Researcher: The target is thioredoxin from Polyporaceae: MVVKAISGIEEYHSIINSDKVVLVEFWAQWCGPCRVMSPVFENMSNGTNGIQFFKVNIDDEDAISGEIGVRSIPMFVAFQHGRKIDQFIGASPPGLETLIHKVKASA

The starting design is a minibinder of 73 residues: DEEFERAFREFRRELREKVRRGEAKIIYEEPEGLMAYEEDGAVYVLLPNGQAMVFFRRKDAEEFIEIVRELRR

This is the structural model for those sequences.
Amino acid sequence: MVVKAISGIEEYHSIINSDKVVLVEFWAQWCGPCRVMSPVFENMSNGTNGIQFFKVNIDDEDAISGEIGVRSIPMFVAFQHGRKIDQFIGASPPGLETLIHKVKASA
Amino acid sequence: DEEFERAFREFRRELREKVRRGEAKIIYEEPEGLMAYEEDGAVYVLLPNGQAMVFFRRKDAEEFIEIVRELRR
Repeated sequence: MVVKAISGIEEYHSIINSDKVVLVEFWAQWCGPCRVMSPVFENMSNGTNGIQFFKVNIDDEDAISGEIGVRSIPMFVAFQHGRKIDQFIGASPPGLETLIHKVKASA
Repeated sequence: DEEFERAFREFRRELREKVRRGEAKIIYEEPEGLMAYEEDGAVYVLLPNGQAMVFFRRKDAEEFIEIVRELRR
């Protein structure tokens, strides 16, 4: 299953205002750590219930990136009810797994 | 897991080759730890635990590196 890319600020706001936990990867094609981590994110999306997984290409979505304040990538941000509830920065499977476990407990 | 580790080793090897060819510049390097280098205006940071990220601005990367070094003391 492919993680869906968010297109445009309106879709972004609709997605993060979900009652369910939404986990978003902020990435770019030129980002080596992102390319290494994207398959890991995809695999975790297939193995995790109760969380919706999406991705945002920062080169395509200036408004979204600016609103959340992305300074480094890959950046993983969890949203619920339109609010950022947690985040993790960097390519690290154990770090992402920890984020997912934490936000599942709040879901 | 094994696929991630192999890809990460290849990524690190490619970084070292880029530095050797002058395509990237070392900003900070510890013998067994934190490493940072700049390519095309972006700064890549590799932490001792294998975590890696890219900062869009050198100043932000330098602030992050300083924080990590302080926490490791």

How does it sit on the target?

Modeller: The binder's fourth strand and the loop after it form backbone hydrogen bonds with target Ala91, Ile73 and Arg71. Its first helix covers a largely nonpolar patch that includes target Pro33, Val36 and Val40, and binder Asp60 forms a salt bridge with target Arg71. All structures and outcomes here are computed rather than measured, so they may be mistaken.

Researcher: What does F56Y do?

Modeller: Binder Phe56, in that loop, lies against target Trp30, Ile58, Val70, Arg71 and Ile73. The variant scores far below the starting design. Tyrosine gains a hydrogen bond to the Val70 backbone but loses the Ile73 contact and the backbone bond with Arg71. Accommodating its hydroxyl in this greasy pocket probably shifts the loop.

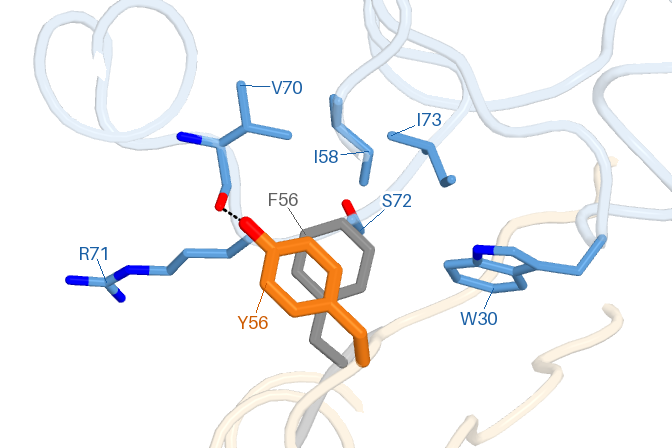
F56Y, with the old side chain gray, the new one orange, and target residues including Trp30, Val70 and Arg71 blue. These views use one predicted model apiece and draw its polar contacts as dashes; a bond that most other predictions lack is treated as absent in the text.

Researcher: And Y44H, in the third strand?

Modeller: Binder Tyr44 rests on target Pro33. The change is predicted to weaken binding. Histidine makes no lasting target contact, and a new salt bridge between binder Glu63 and target Arg71 does not compensate. The smaller, more polar ring likely covers the proline less well.

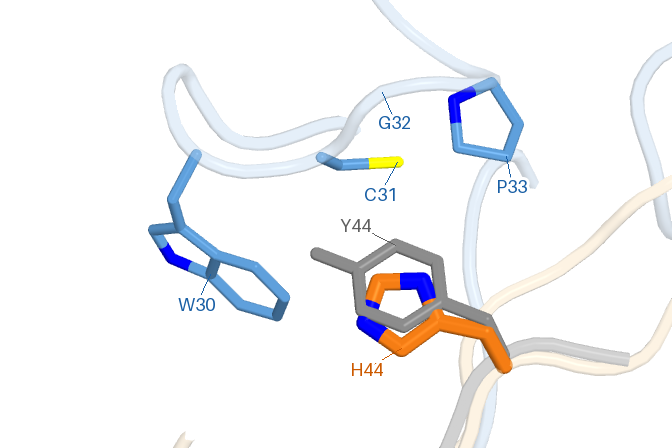
Y44H beside target Trp30, Cys31, Gly32 and Pro33.

Researcher: What about F56L?

Modeller: Binder Phe56 occupies the pocket lined by target Trp30, Ile58, Val70 and Ile73. Leucine is predicted to stabilize the complex, and this variant becomes the running best. It keeps the same neighbours and the backbone bond with target Arg71, so the contacts alone do not explain the gain. A compact, branched side chain may fit more comfortably than a ring.

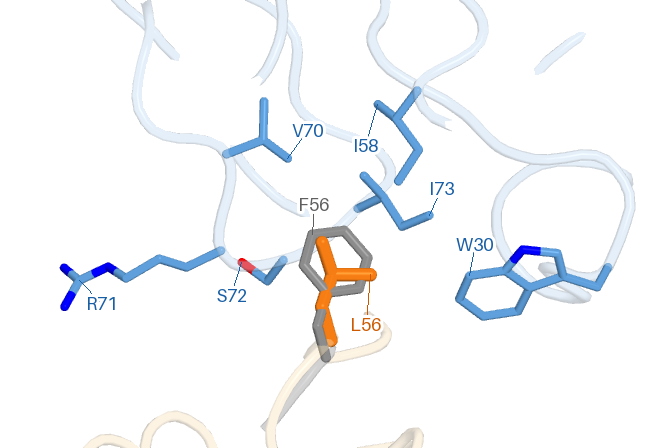
F56L among target Trp30, Ile58, Val70 and Ile73.

Researcher: How does F4V fare?

Modeller: Binder Phe4, in the first helix, meets target Val36, Val40 and Pro93. This variant scores below the running best. Valine only grazes those residues, probably because it is too short. Elsewhere, binder Phe8 picks up target Ala91, while binder Met53 loses target Ile89.

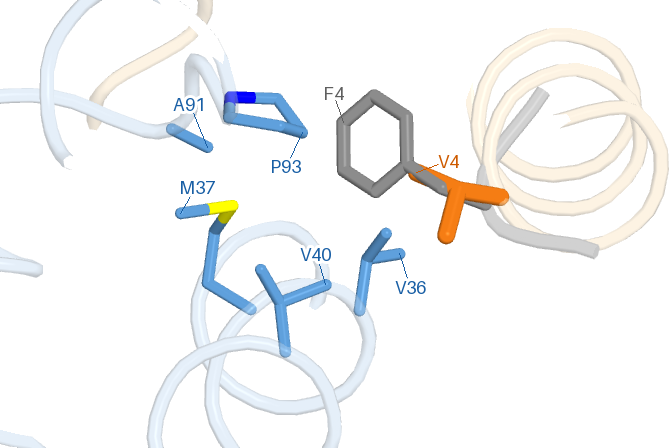
F4V near target Val36, Val40 and Pro93.

Researcher: What happens with L56K?

Modeller: Binder Leu56 sits between target Trp30, Ile58, Val70 and Ile73 and bonds to the Arg71 backbone. Lysine is predicted to destabilize the complex severely. The pocket contacts and the bond disappear, leaving only glancing contact with target Asp59 and Arg71. Burying a charge among nonpolar residues is probably too costly.

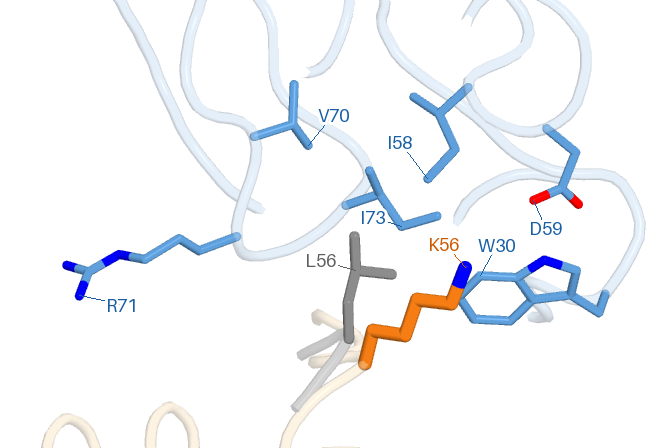
L56K with target Trp30, Ile58, Asp59 and Arg71.

Researcher: And L56M?

Modeller: This replaces the same leucine in the pocket by target Trp30 and Ile73, and it scores below the running best. Methionine retains the contacts and backbone bond and also reaches target Ser72, so no lost contact accounts for the result. Its more flexible chain may cost more to hold in place.

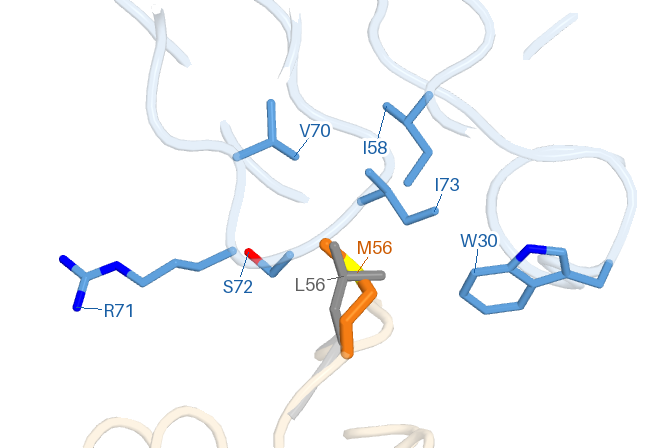
L56M among target Trp30, Val70, Ser72 and Ile73.

Researcher: What does R57K do, next door in the loop?

Modeller: Binder Arg57 has no consistent contact with the target. The variant scores about level with the running best and is not kept. Lysine finds no partner either, and it preserves the positive charge, so the interface probably sees little difference.

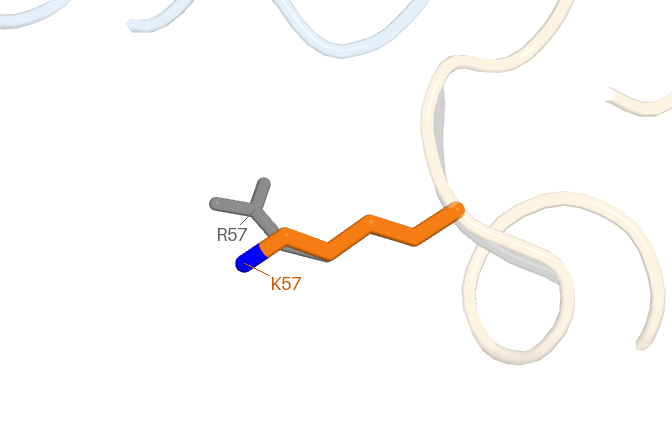
R57K in the binder loop, with no target residue near enough to draw.

Researcher: How about A42V?

Modeller: Binder Ala42, in the third strand, touches target Trp30. Predicted binding is essentially unchanged, and alanine stays. Valine still touches Trp30, but binder Tyr44 loses a hydrogen bond to that residue's backbone, and binder Val54 loses contact with target Cys31. These losses may offset any benefit from the added nonpolar surface.

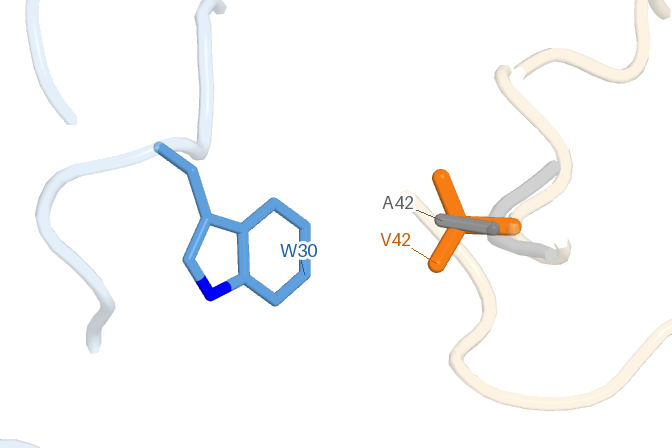
A42V beside target Trp30.

Researcher: What comes of F11V?

Modeller: Binder Phe11, in the first helix, lies over target Gly32 and Pro33. The change is predicted to weaken binding greatly. Valine merely brushes those residues and Val36, and binder Phe4 loses target Val40. Glycine and proline offer a shallow surface that a broad ring probably covers much better.

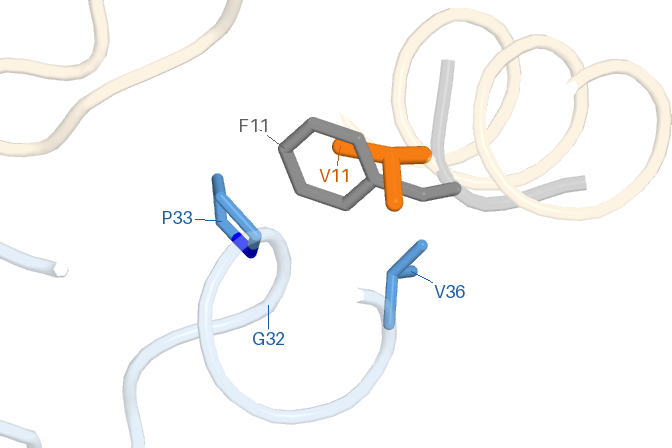
F11V near target Gly32, Pro33 and Val36.

Researcher: And L56W?

Modeller: Binder Leu56 contacts target Trp30, Ile58, Val70, Arg71 and Ile73. With tryptophan, the design scores far below the running best. The new ring touches all of these plus Ser72, but the backbone bond with Arg71 is gone. Target Trp30 also loses its contact with binder Ala42 and its hydrogen bond with binder Tyr44. The bulk likely pushes the surrounding interface out of position.

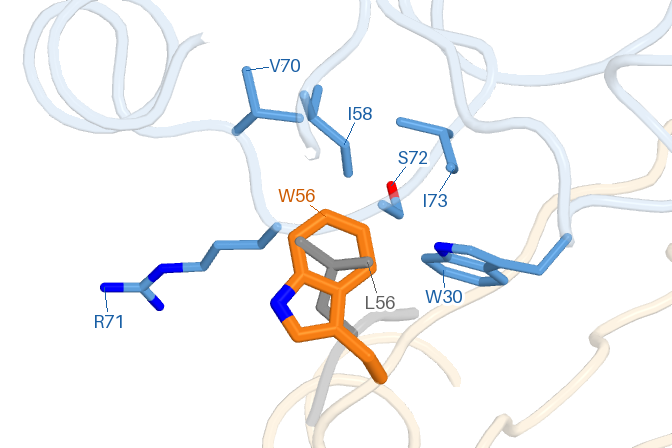
L56W among target Trp30, Ile58, Arg71 and Ser72.

Researcher: What about Q51N, in the fourth strand?

Modeller: Binder Gln51 touches target Phe88 and Ser92 and hydrogen bonds to the Ile89 backbone. Asparagine is predicted to strengthen binding, so it joins F56L in the running best. It trades Phe88 for Gly90, keeps Ser92, and bonds to the backbones of both Ile89 and Ala91. The shorter side chain seems to place its amide better against this exposed target backbone.

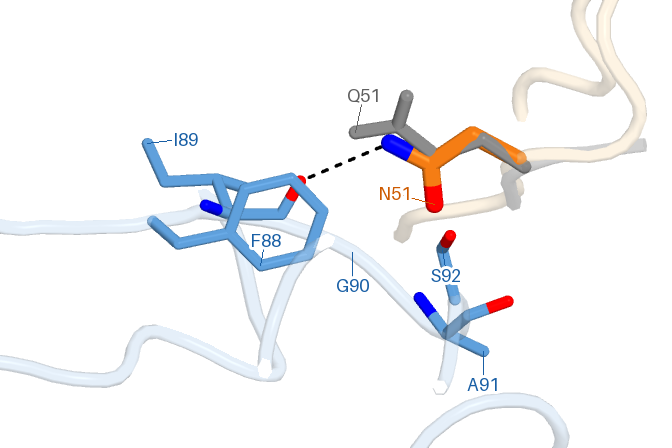
Q51N alongside target Phe88, Ile89, Gly90, Ala91 and Ser92.

Researcher: How does F4V fare with Asn51 in the binder?

Modeller: Binder Phe4 still spans target Val36, Val40 and Pro93. Here the change is predicted to destabilize the complex by a large margin. Valine holds only Val40, although binder Phe8 again gains target Ala91. Both F4V variants suggest that this patch needs more reach than valine has.

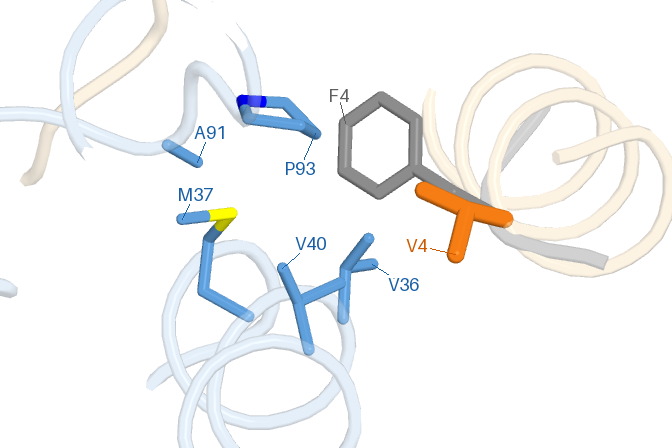
F4V with target Val36, Val40, Ala91 and Pro93.

Researcher: What does E14N do?

Modeller: Binder Glu14, in the first helix, just skims target Arg35. The variant scores about the same as the running best and is not carried forward. Asparagine has no persistent target contact, which suggests that the opposite charges contribute little in so loose an encounter.

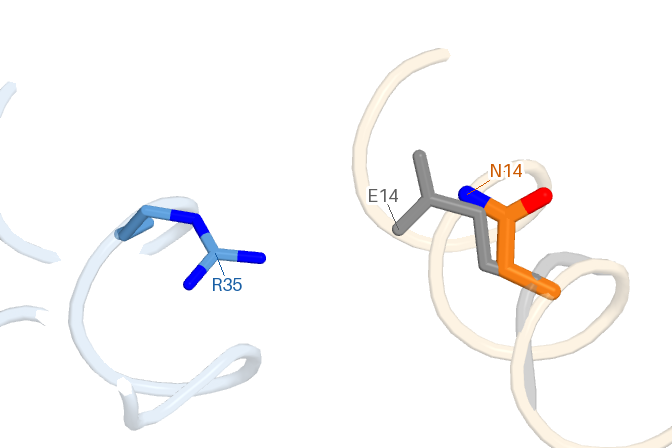
E14N near target Arg35.

Researcher: And F11L?

Modeller: Binder Phe11 covers target Gly32 and Pro33. Leucine is predicted to weaken binding. It keeps both contacts, but binder Phe4, Phe8 and Leu56 lose target Val40, Val36 and Ile73, respectively. Taken with F11V, this suggests that the ring helps set how the whole binder sits, and that leucine only partly replaces it.

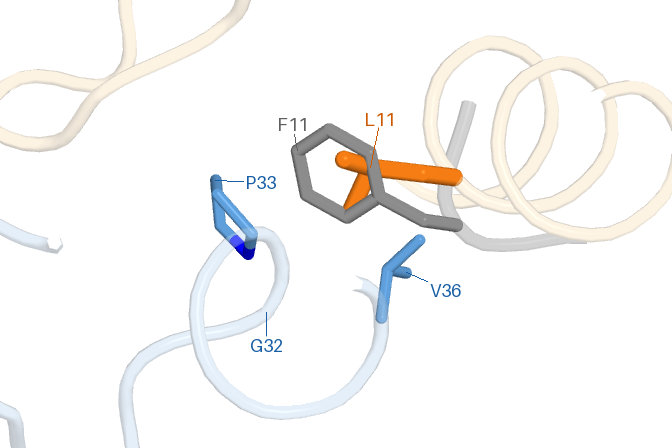
F11L beside target Gly32, Pro33 and Val36.

Researcher: What happens with the charge reversal R13E?

Modeller: Binder Arg13, in the first helix, does not engage the target. Predicted binding hardly moves, and arginine is retained. Glutamate also stays clear of the target, which is probably why the charge matters little.

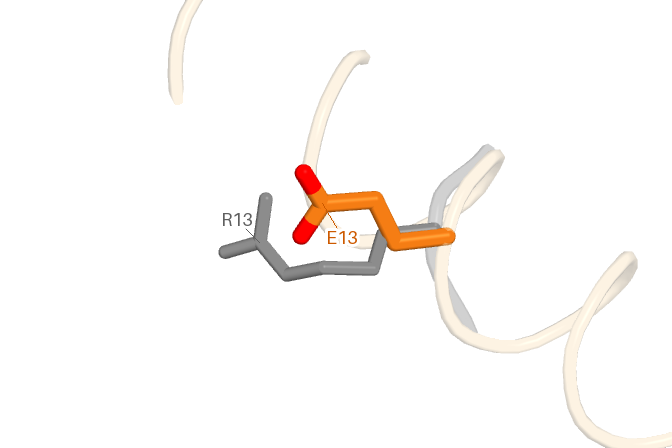
R13E, with no target residue close enough to show.

Researcher: How does A42V fare in the present running best?

Modeller: Binder Ala42 still lies against target Trp30. The variant scores on a par with the running best and is set aside. Valine keeps the contact, while binder Tyr44 again loses its bond to the Trp30 backbone. The extra bulk appears tolerated, with no net benefit.

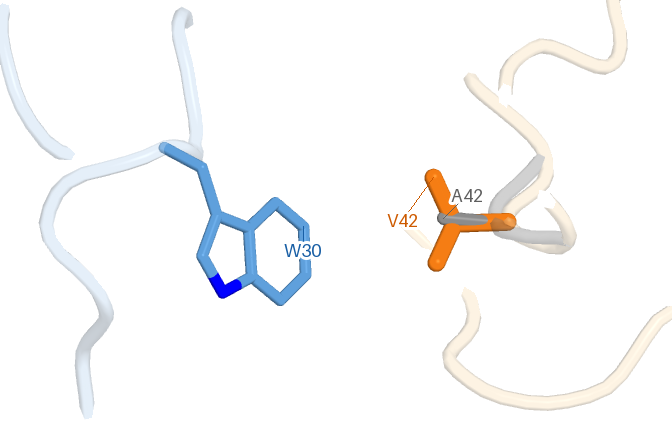
A42V next to target Trp30.

Researcher: And R9E?

Modeller: Binder Arg9, in the first helix, has no regular partner on the target. The predicted stability of the complex is about the same, so the running best stands. Glutamate gains no partner either, consistent with a position outside the interface.

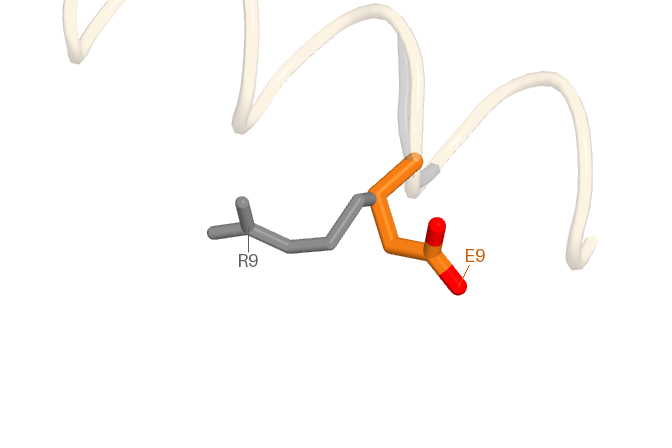
R9E, with no target residue within drawing distance.

Researcher: Which design is best overall?

Modeller: The one carrying F56L and Q51N. It scores far above the starting design, and its interface is predicted with confidence.

Its sequence is: DEEFERAFREFRRELREKVRRGEAKIIYEEPEGLMAYEEDGAVYVLLPNGNAMVFLRRKDAEEFIEIVRELRR

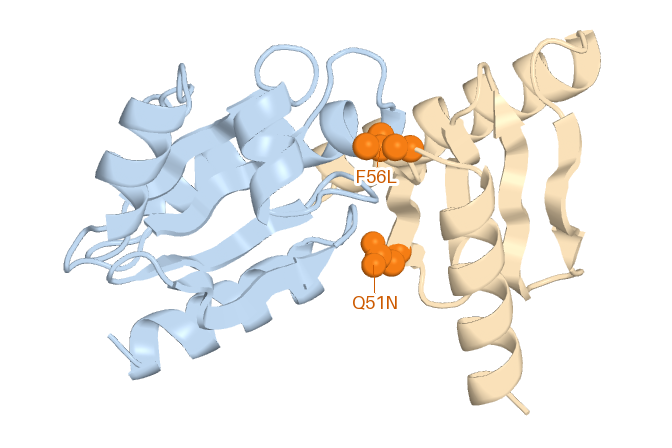
The final complex, with the target pale blue, the binder pale orange, and the side chains changed by F56L and Q51N as orange spheres.

Researcher: What does this target want from a binder?

Modeller: The predictions favor a strand and loop that pair with the backbone of target Arg71, Ile73 and Ala91, flanked by nonpolar side chains of well-matched size. At binder position 56, leucine best suits the pocket by target Trp30 and Ile73. Phenylalanine and methionine do less well, and tyrosine, tryptophan and lysine are the ones most to avoid. At binder position 51, the short amide of asparagine is favored for bonding to the backbone of target Ile89 and Ala91.

On the neighbouring target surface, the predictions favor keeping large aromatic rings: binder Phe4 against target Val36, Val40 and Pro93, binder Phe11 over target Gly32 and Pro33, and binder Tyr44 beside target Trp30 and Pro33. Every smaller replacement tried at these positions scores lower. Binder position 42 accepts alanine or valine, and the changes at binder positions 9, 13, 14 and 57 make little predicted difference.